A glutamate on one strand of an ACT domain-containing protein from Spirosoma sets a negative charge beside small residues and an exposed leucine. This face of the sheet is the target for a nanobody. All structures and binding changes described here are computed, with nothing measured.

Target sequence: MHTSLISSQSDAKELVAHVTYQIAGFDRLNFVSDITNTIPQDEGYTIRALAFEGDGIQASGLLTVQMQEEHRLNGFLVQRLRSVRGMVSVREV

Starting nanobody: EVQLLESGGGEVQPGGSLRLSCAASGFTFSNYWMSWYRQAPGKQREWVSTILRSGTTVYAESVKGRFTISRDNAKNTLYLQMSSLRAEDTAVYYCAKWAPPGSDSNDPVDSWGQGTLVTVKP

Co-folded model of the target and the binder:
């Protein structure tokens, strides 16, 4: 009987944040896949939305990540995203 | 000068539908990402949805499956089709024009409309 998992996830939902980032960088092979691979999904982060467009020079888009509220405030994810090769800007919408 | 003028707000029962419009002028509409934001009384402004230049759409988790953003570049108009409305959707809804991606601006949005009120009755 695993009813505690349902109750635990229901309670944790009140402490969950969804954060959307505007991202722009160089339109290069694997730019978007490198962004998704940077998200530490084994540490309580979940990608909820990803939409990018590019023109061969610049790639830009929106990335929505679900995380625990306490993680939102420490800036950890923004600093990881800014380290992706070819990244130009990351800012919360 | 950039102008964004929202319309279509009003009162609706829970489960109802409304369509918001935003008439845009003063810029080349098709070159920009456009968004809807909302602000409930006493709360911070909240992102709702964005439509990219390509027509690709992204939604806040709270509205996925219920709201549809769209644009008509020939009419310089942004839309938000809202359905399955709930009391928590009550807010002033704002049309927003984004600065070009990768700009040096501290704020991704560079222009706001005046807002249109949506009230979902209890």

Numbering runs sequentially along each chain, with no antibody scheme. The glutamate, target Glu53, meets binder Trp33 in CDR1 and Leu52, Arg53 and Ser54 in CDR2, while CDR3 reaches toward target Gln58 and Arg91. Each mutant is built on and compared with the template, the best design so far.

Once Ser54 to Lys is introduced, the nanobody becomes a weaker predicted binder. Serine hydrogen-bonds to target Glu53 through both side chain and backbone. The lysine mutant cannot be placed reliably, so there is no evidence that its added charge finds the glutamate.

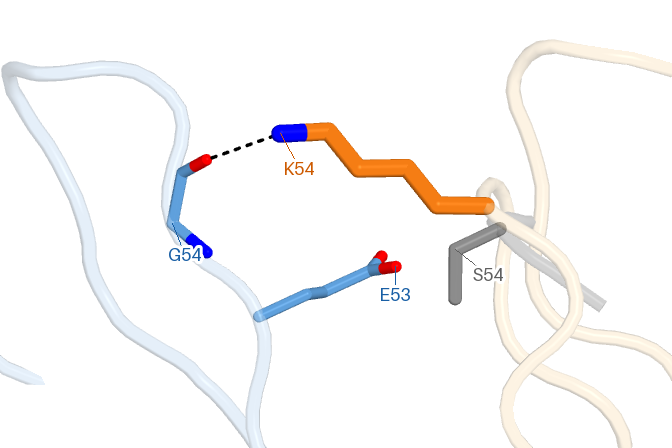
Ser54 to Lys, with the old side chain gray, the new one orange, and target Glu53 and Gly54 blue. Here and below, any dashes link polar atoms that lie close in one sampled model; a bond that most other predictions lack is treated as absent in the text.

In terms of modelled binding, Leu52 to Ser is a large step backward. Leucine rests against target Ala51 and Glu53, and the mutant has no dependable pose. Serine is probably too small and polar to fill that space.

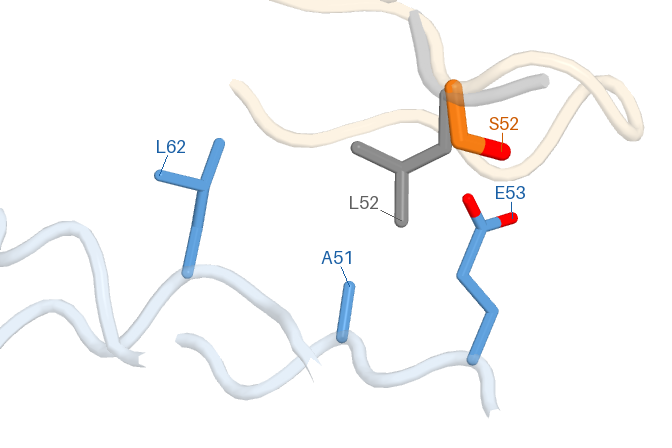
Leu52 to Ser, overlaid on the template's pose, with target Ala51, Glu53 and Leu62.

Under Arg53 to Tyr, predicted affinity goes down sharply. Arginine lies against target Glu53 and forms a salt bridge with it. Neutral tyrosine cannot supply that charge pairing, which may be why the complex becomes uncertain.

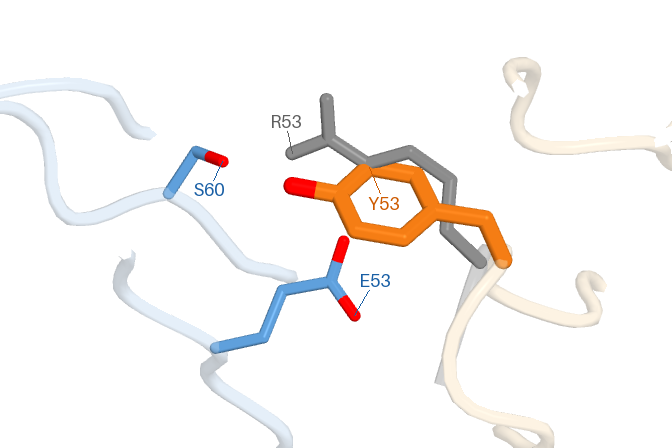
Arg53 to Tyr, overlaid on the template's pose, with target Glu53 and Ser60.

In silico, the Arg53 to His mutant's affinity declines steeply. No clear binding mode emerges. Histidine is shorter than arginine and mostly uncharged at neutral pH, so it too would be a poor salt-bridge partner for target Glu53.

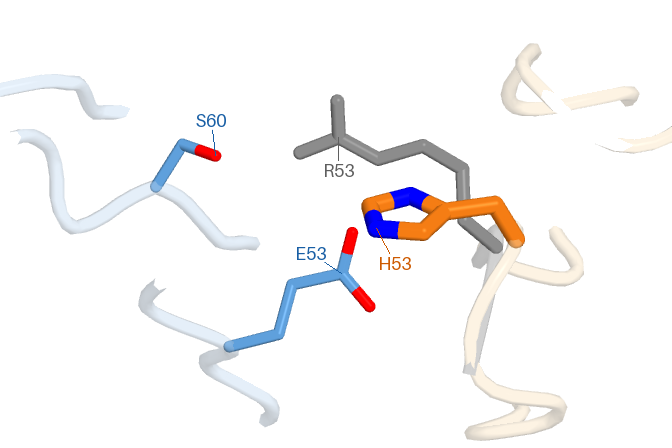
Arg53 to His, overlaid on the template's pose, with target Glu53 and Ser60.

If the binder takes on Gly102 to His, its engagement is expected to be enhanced. This CDR3 glycine only grazes target Ala24, Gln58, Val88 and Ser89. Histidine settles against target Ala24, Gly25 and Gln58 and hydrogen-bonds to the backbone of Gly25 and Ala59. A ring with polar nitrogens seems to suit a spot where small residues leave backbone accessible, outweighing the loss of binder Pro101's backbone hydrogen bond to target Gln58. This mutant becomes the template.

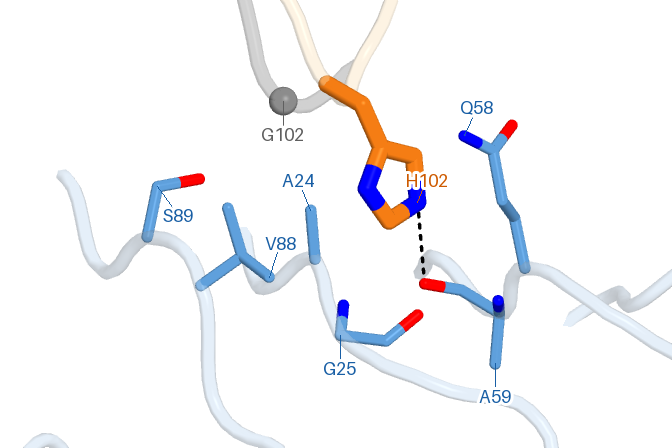
Gly102 to His among target Ala24, Gly25, Gln58, Ala59, Val88 and Ser89.

Once Leu52 to Tyr is introduced, the nanobody is predicted to bind far more weakly. Leucine's fit against the target strand gives way to an unresolved pose. Since serine also fares badly, the position appears to call for a medium-sized nonpolar group.

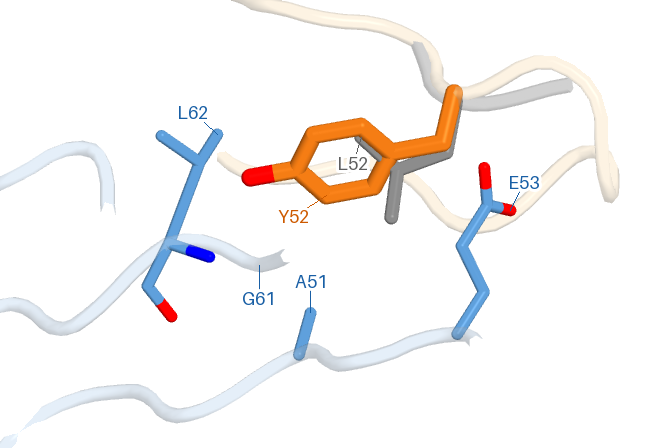
Leu52 to Tyr, overlaid on the template's pose, with target Ala51, Glu53, Gly61 and Leu62.

For computed binding, Asn106 to Trp is a major setback. The CDR3 asparagine only brushes target Arg91, so lost contacts hardly explain this. The mutant's placement is uncertain, and the bulky ring might disturb the loop.

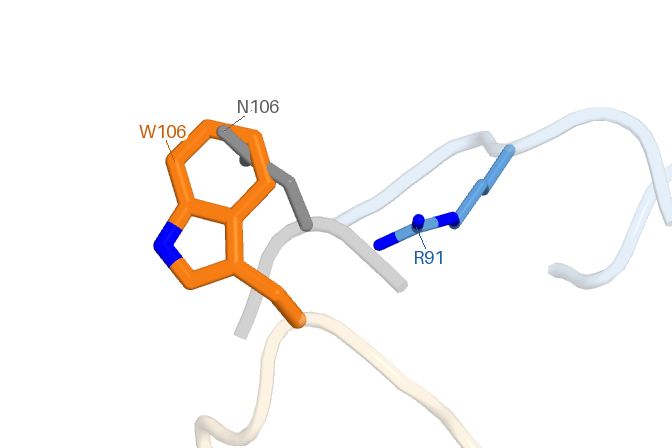
Asn106 to Trp near target Arg91.

Under Ala99 to Tyr, modelled affinity goes up. Neither residue makes lasting contact with the target, and binder His102 stops resting on target Gly25. The contacts do not explain the gain, though an effect on the shape of CDR3 is possible. Tyr99 joins His102 in the template.

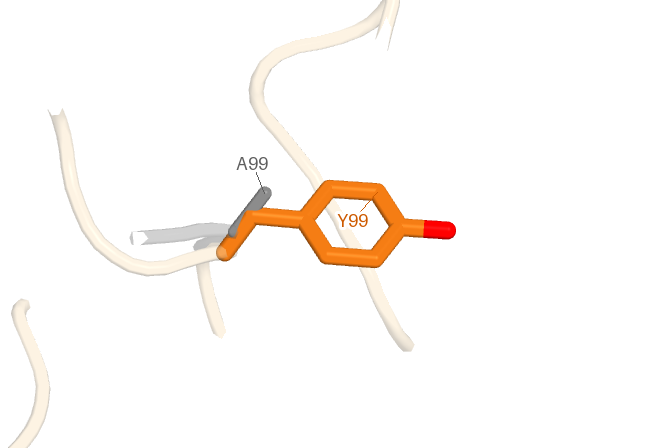
Ala99 to Tyr, with no target residue close enough to draw.

In silico, the Asp107 to Glu mutant's affinity is on par with the template's. Aspartate skims target Arg91, whereas glutamate gains a backbone hydrogen bond to it. An added contact need not bring a net benefit, and the template keeps Asp107.

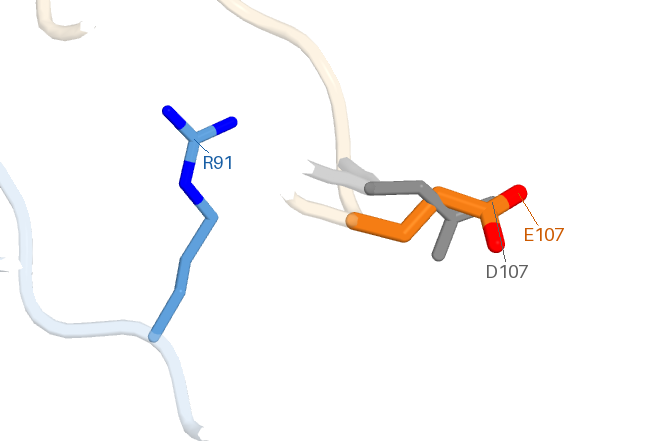
Asp107 to Glu beside target Arg91.

If the binder takes on Ser54 to Gly, its engagement is predicted to be preserved. The side-chain hydrogen bond to target Glu53 disappears while the backbone one remains. The hydroxyl thus looks dispensable, suggesting that lysine's problem is its bulk or charge. Ser54 stays in the template.

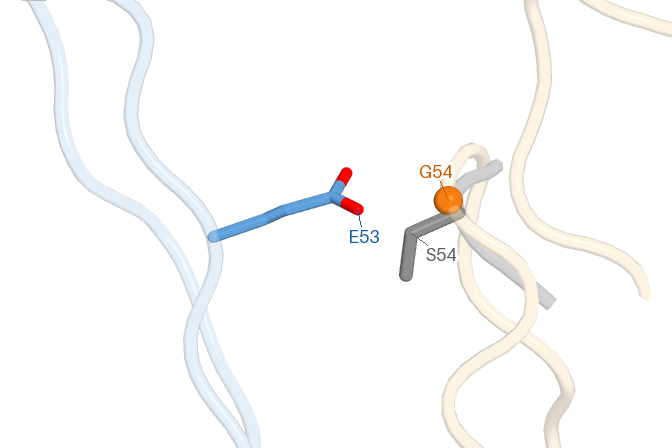
Ser54 to Gly beside target Glu53.

Once Leu52 to Tyr is introduced again, now alongside Tyr99, the nanobody becomes a much weaker predicted binder. As before, no credible arrangement replaces leucine's packing. The change in CDR3 apparently does nothing to accommodate a larger ring in CDR2.

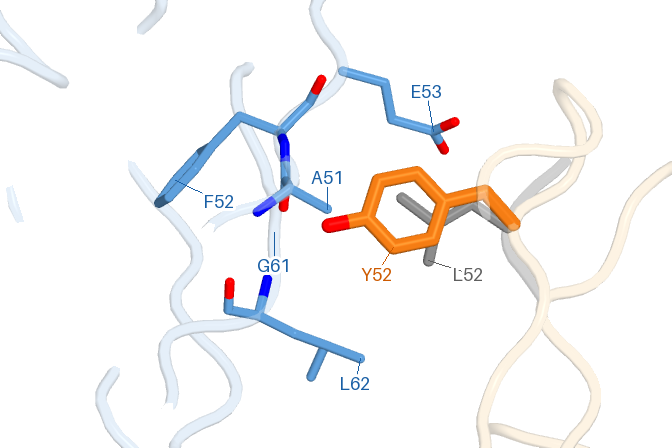
Leu52 to Tyr, overlaid on the template's pose, with target Ala51, Phe52, Glu53, Gly61 and Leu62.

In terms of predicted binding, Thr50 to Gln is a long step backward. Compact threonine sits against target Leu62, while the mutant finds no settled position. A longer polar side chain plausibly crowds this hydrophobic contact.

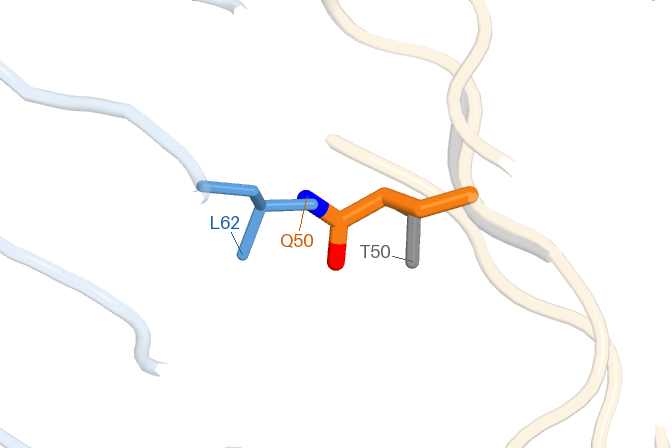
Thr50 to Gln, overlaid on the template's pose, with target Leu62.

Under Trp33 to Arg, computed affinity drops heavily. Tryptophan covers target Gln22, Ser60, Gly61 and Leu62 and hydrogen-bonds to Glu53. Arginine yields no trustworthy pose, suggesting that a complementary charge cannot stand in for an aromatic ring here.

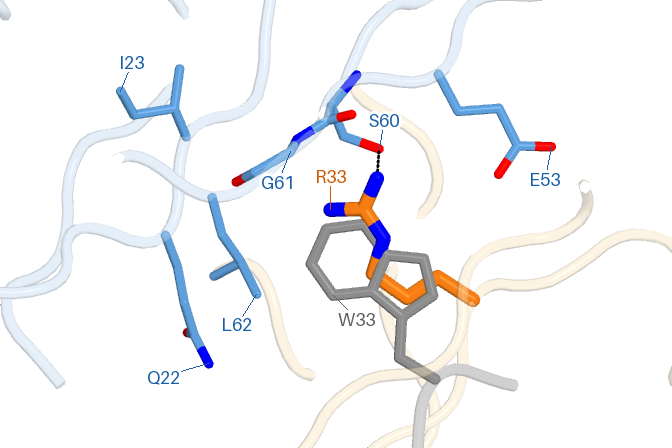
Trp33 to Arg with target Gln22, Ile23, Glu53, Ser60, Gly61 and Leu62.

In silico, the Arg53 to Glu mutant's affinity falls far below the template's. The salt bridge to target Glu53 is no longer possible, and the complex is poorly defined. Like charges may repel, although the neutral replacements suggest that losing arginine is damaging enough.

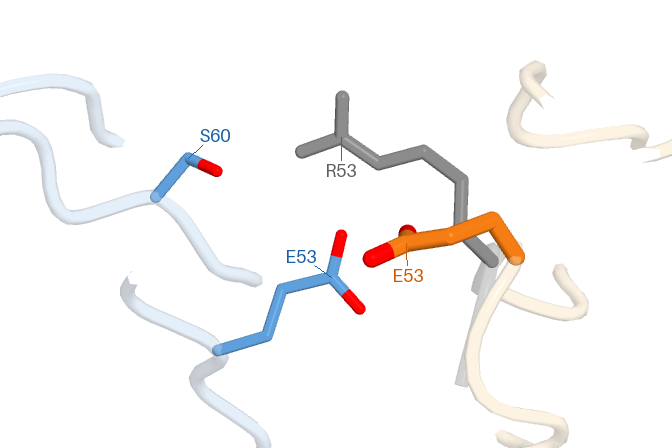
Binder Arg53 to Glu, overlaid on the template's pose, with target Glu53 and Ser60.

If the binder takes on Val58 to Phe, its engagement is expected to be severely impaired. Valine touches target Leu62, and the mutant's contacts cannot be assigned with confidence. Both side chains are hydrophobic, so size or shape is the likelier problem.

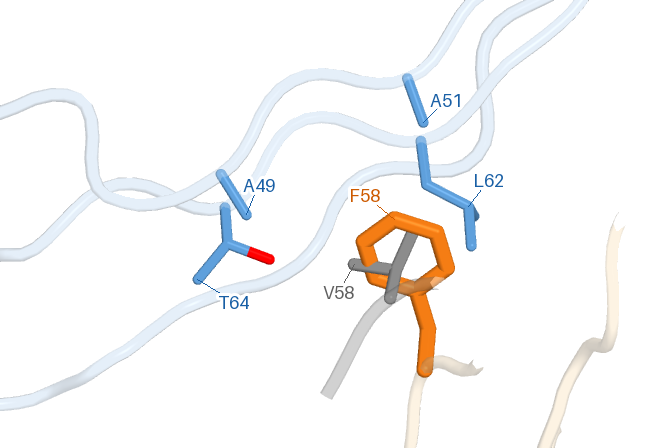
Val58 to Phe with target Ala49, Ala51, Leu62 and Thr64.

Once Trp33 to Glu is introduced, modelled binding becomes far weaker. The broad ring that covers target Ser60 through Leu62 is gone, and no convincing pose remains. An acid near target Glu53 may add to the cost.

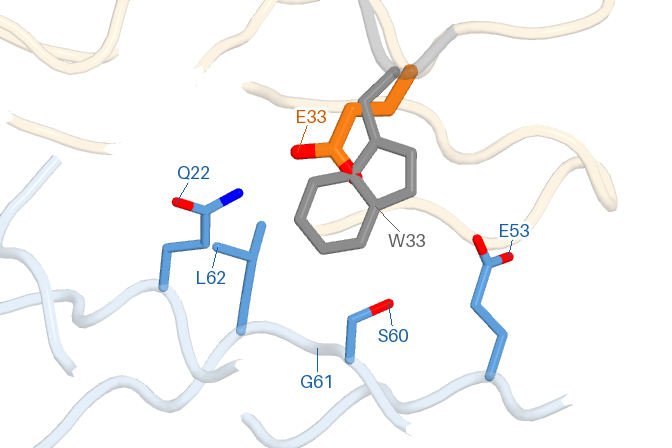
Trp33 to Glu with target Gln22, Glu53, Ser60, Gly61 and Leu62.

For predicted binding, Trp33 to Tyr is an improvement over the template. Tyrosine gives up tryptophan's contact with target Gln22 and its hydrogen bond to Glu53. It lies against target Glu53 and Leu62, hydrogen-bonding to the Ser60 side chain and the backbone of Ser60 and Gly61. Unlike the charged replacements, it keeps an aromatic face, and its hydroxyl seems well suited to this strand.

Other contacts shift too. Binder Arg53 stops packing against target Glu53 but keeps the salt bridge and gains a hydrogen bond to target Ser60. Binder Pro100 and Pro101 gain backbone hydrogen bonds to target Arg91 and Ser89, respectively. The replacement is kept.

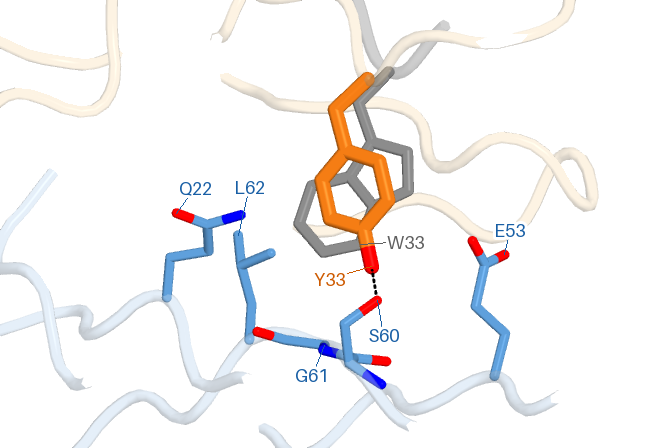
Trp33 to Tyr with target Gln22, Glu53, Ser60, Gly61 and Leu62.

The best design combines Gly102 to His, Ala99 to Tyr and Trp33 to Tyr. It has a confidently modelled interface and is predicted to bind far better than the starting nanobody.

Final sequence: EVQLLESGGGEVQPGGSLRLSCAASGFTFSNYYMSWYRQAPGKQREWVSTILRSGTTVYAESVKGRFTISRDNAKNTLYLQMSSLRAEDTAVYYCAKWYPPHSDSNDPVDSWGQGTLVTVKP

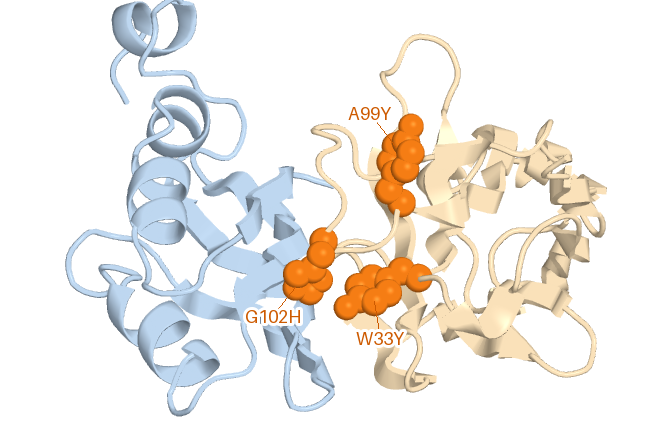
The whole final complex, with the target pale blue, the binder pale orange and the replaced side chains as orange spheres.

Against this target, the predictions favor a binder that surrounds target Glu53 and Leu62 with closely fitting side chains. That means an aromatic ring at binder position 33, preferably tyrosine, arginine at 53 for the salt bridge, leucine at 52, and compact residues at 50 and 58. Position 54 accepts serine or glycine. Binder Trp47 and Trp98 also cover target Leu62 and Val93, though no mutant tests them.

In CDR3, the predictions favor histidine at 102 to reach the backbone of target Gly25 and Ala59, and tyrosine at 99 for reasons the contacts leave open. Either acidic residue serves at 107. They disfavor charge at 33, loss of arginine at 53, a much smaller or larger residue at 52, and long or bulky replacements at 50, 54, 58 and 106.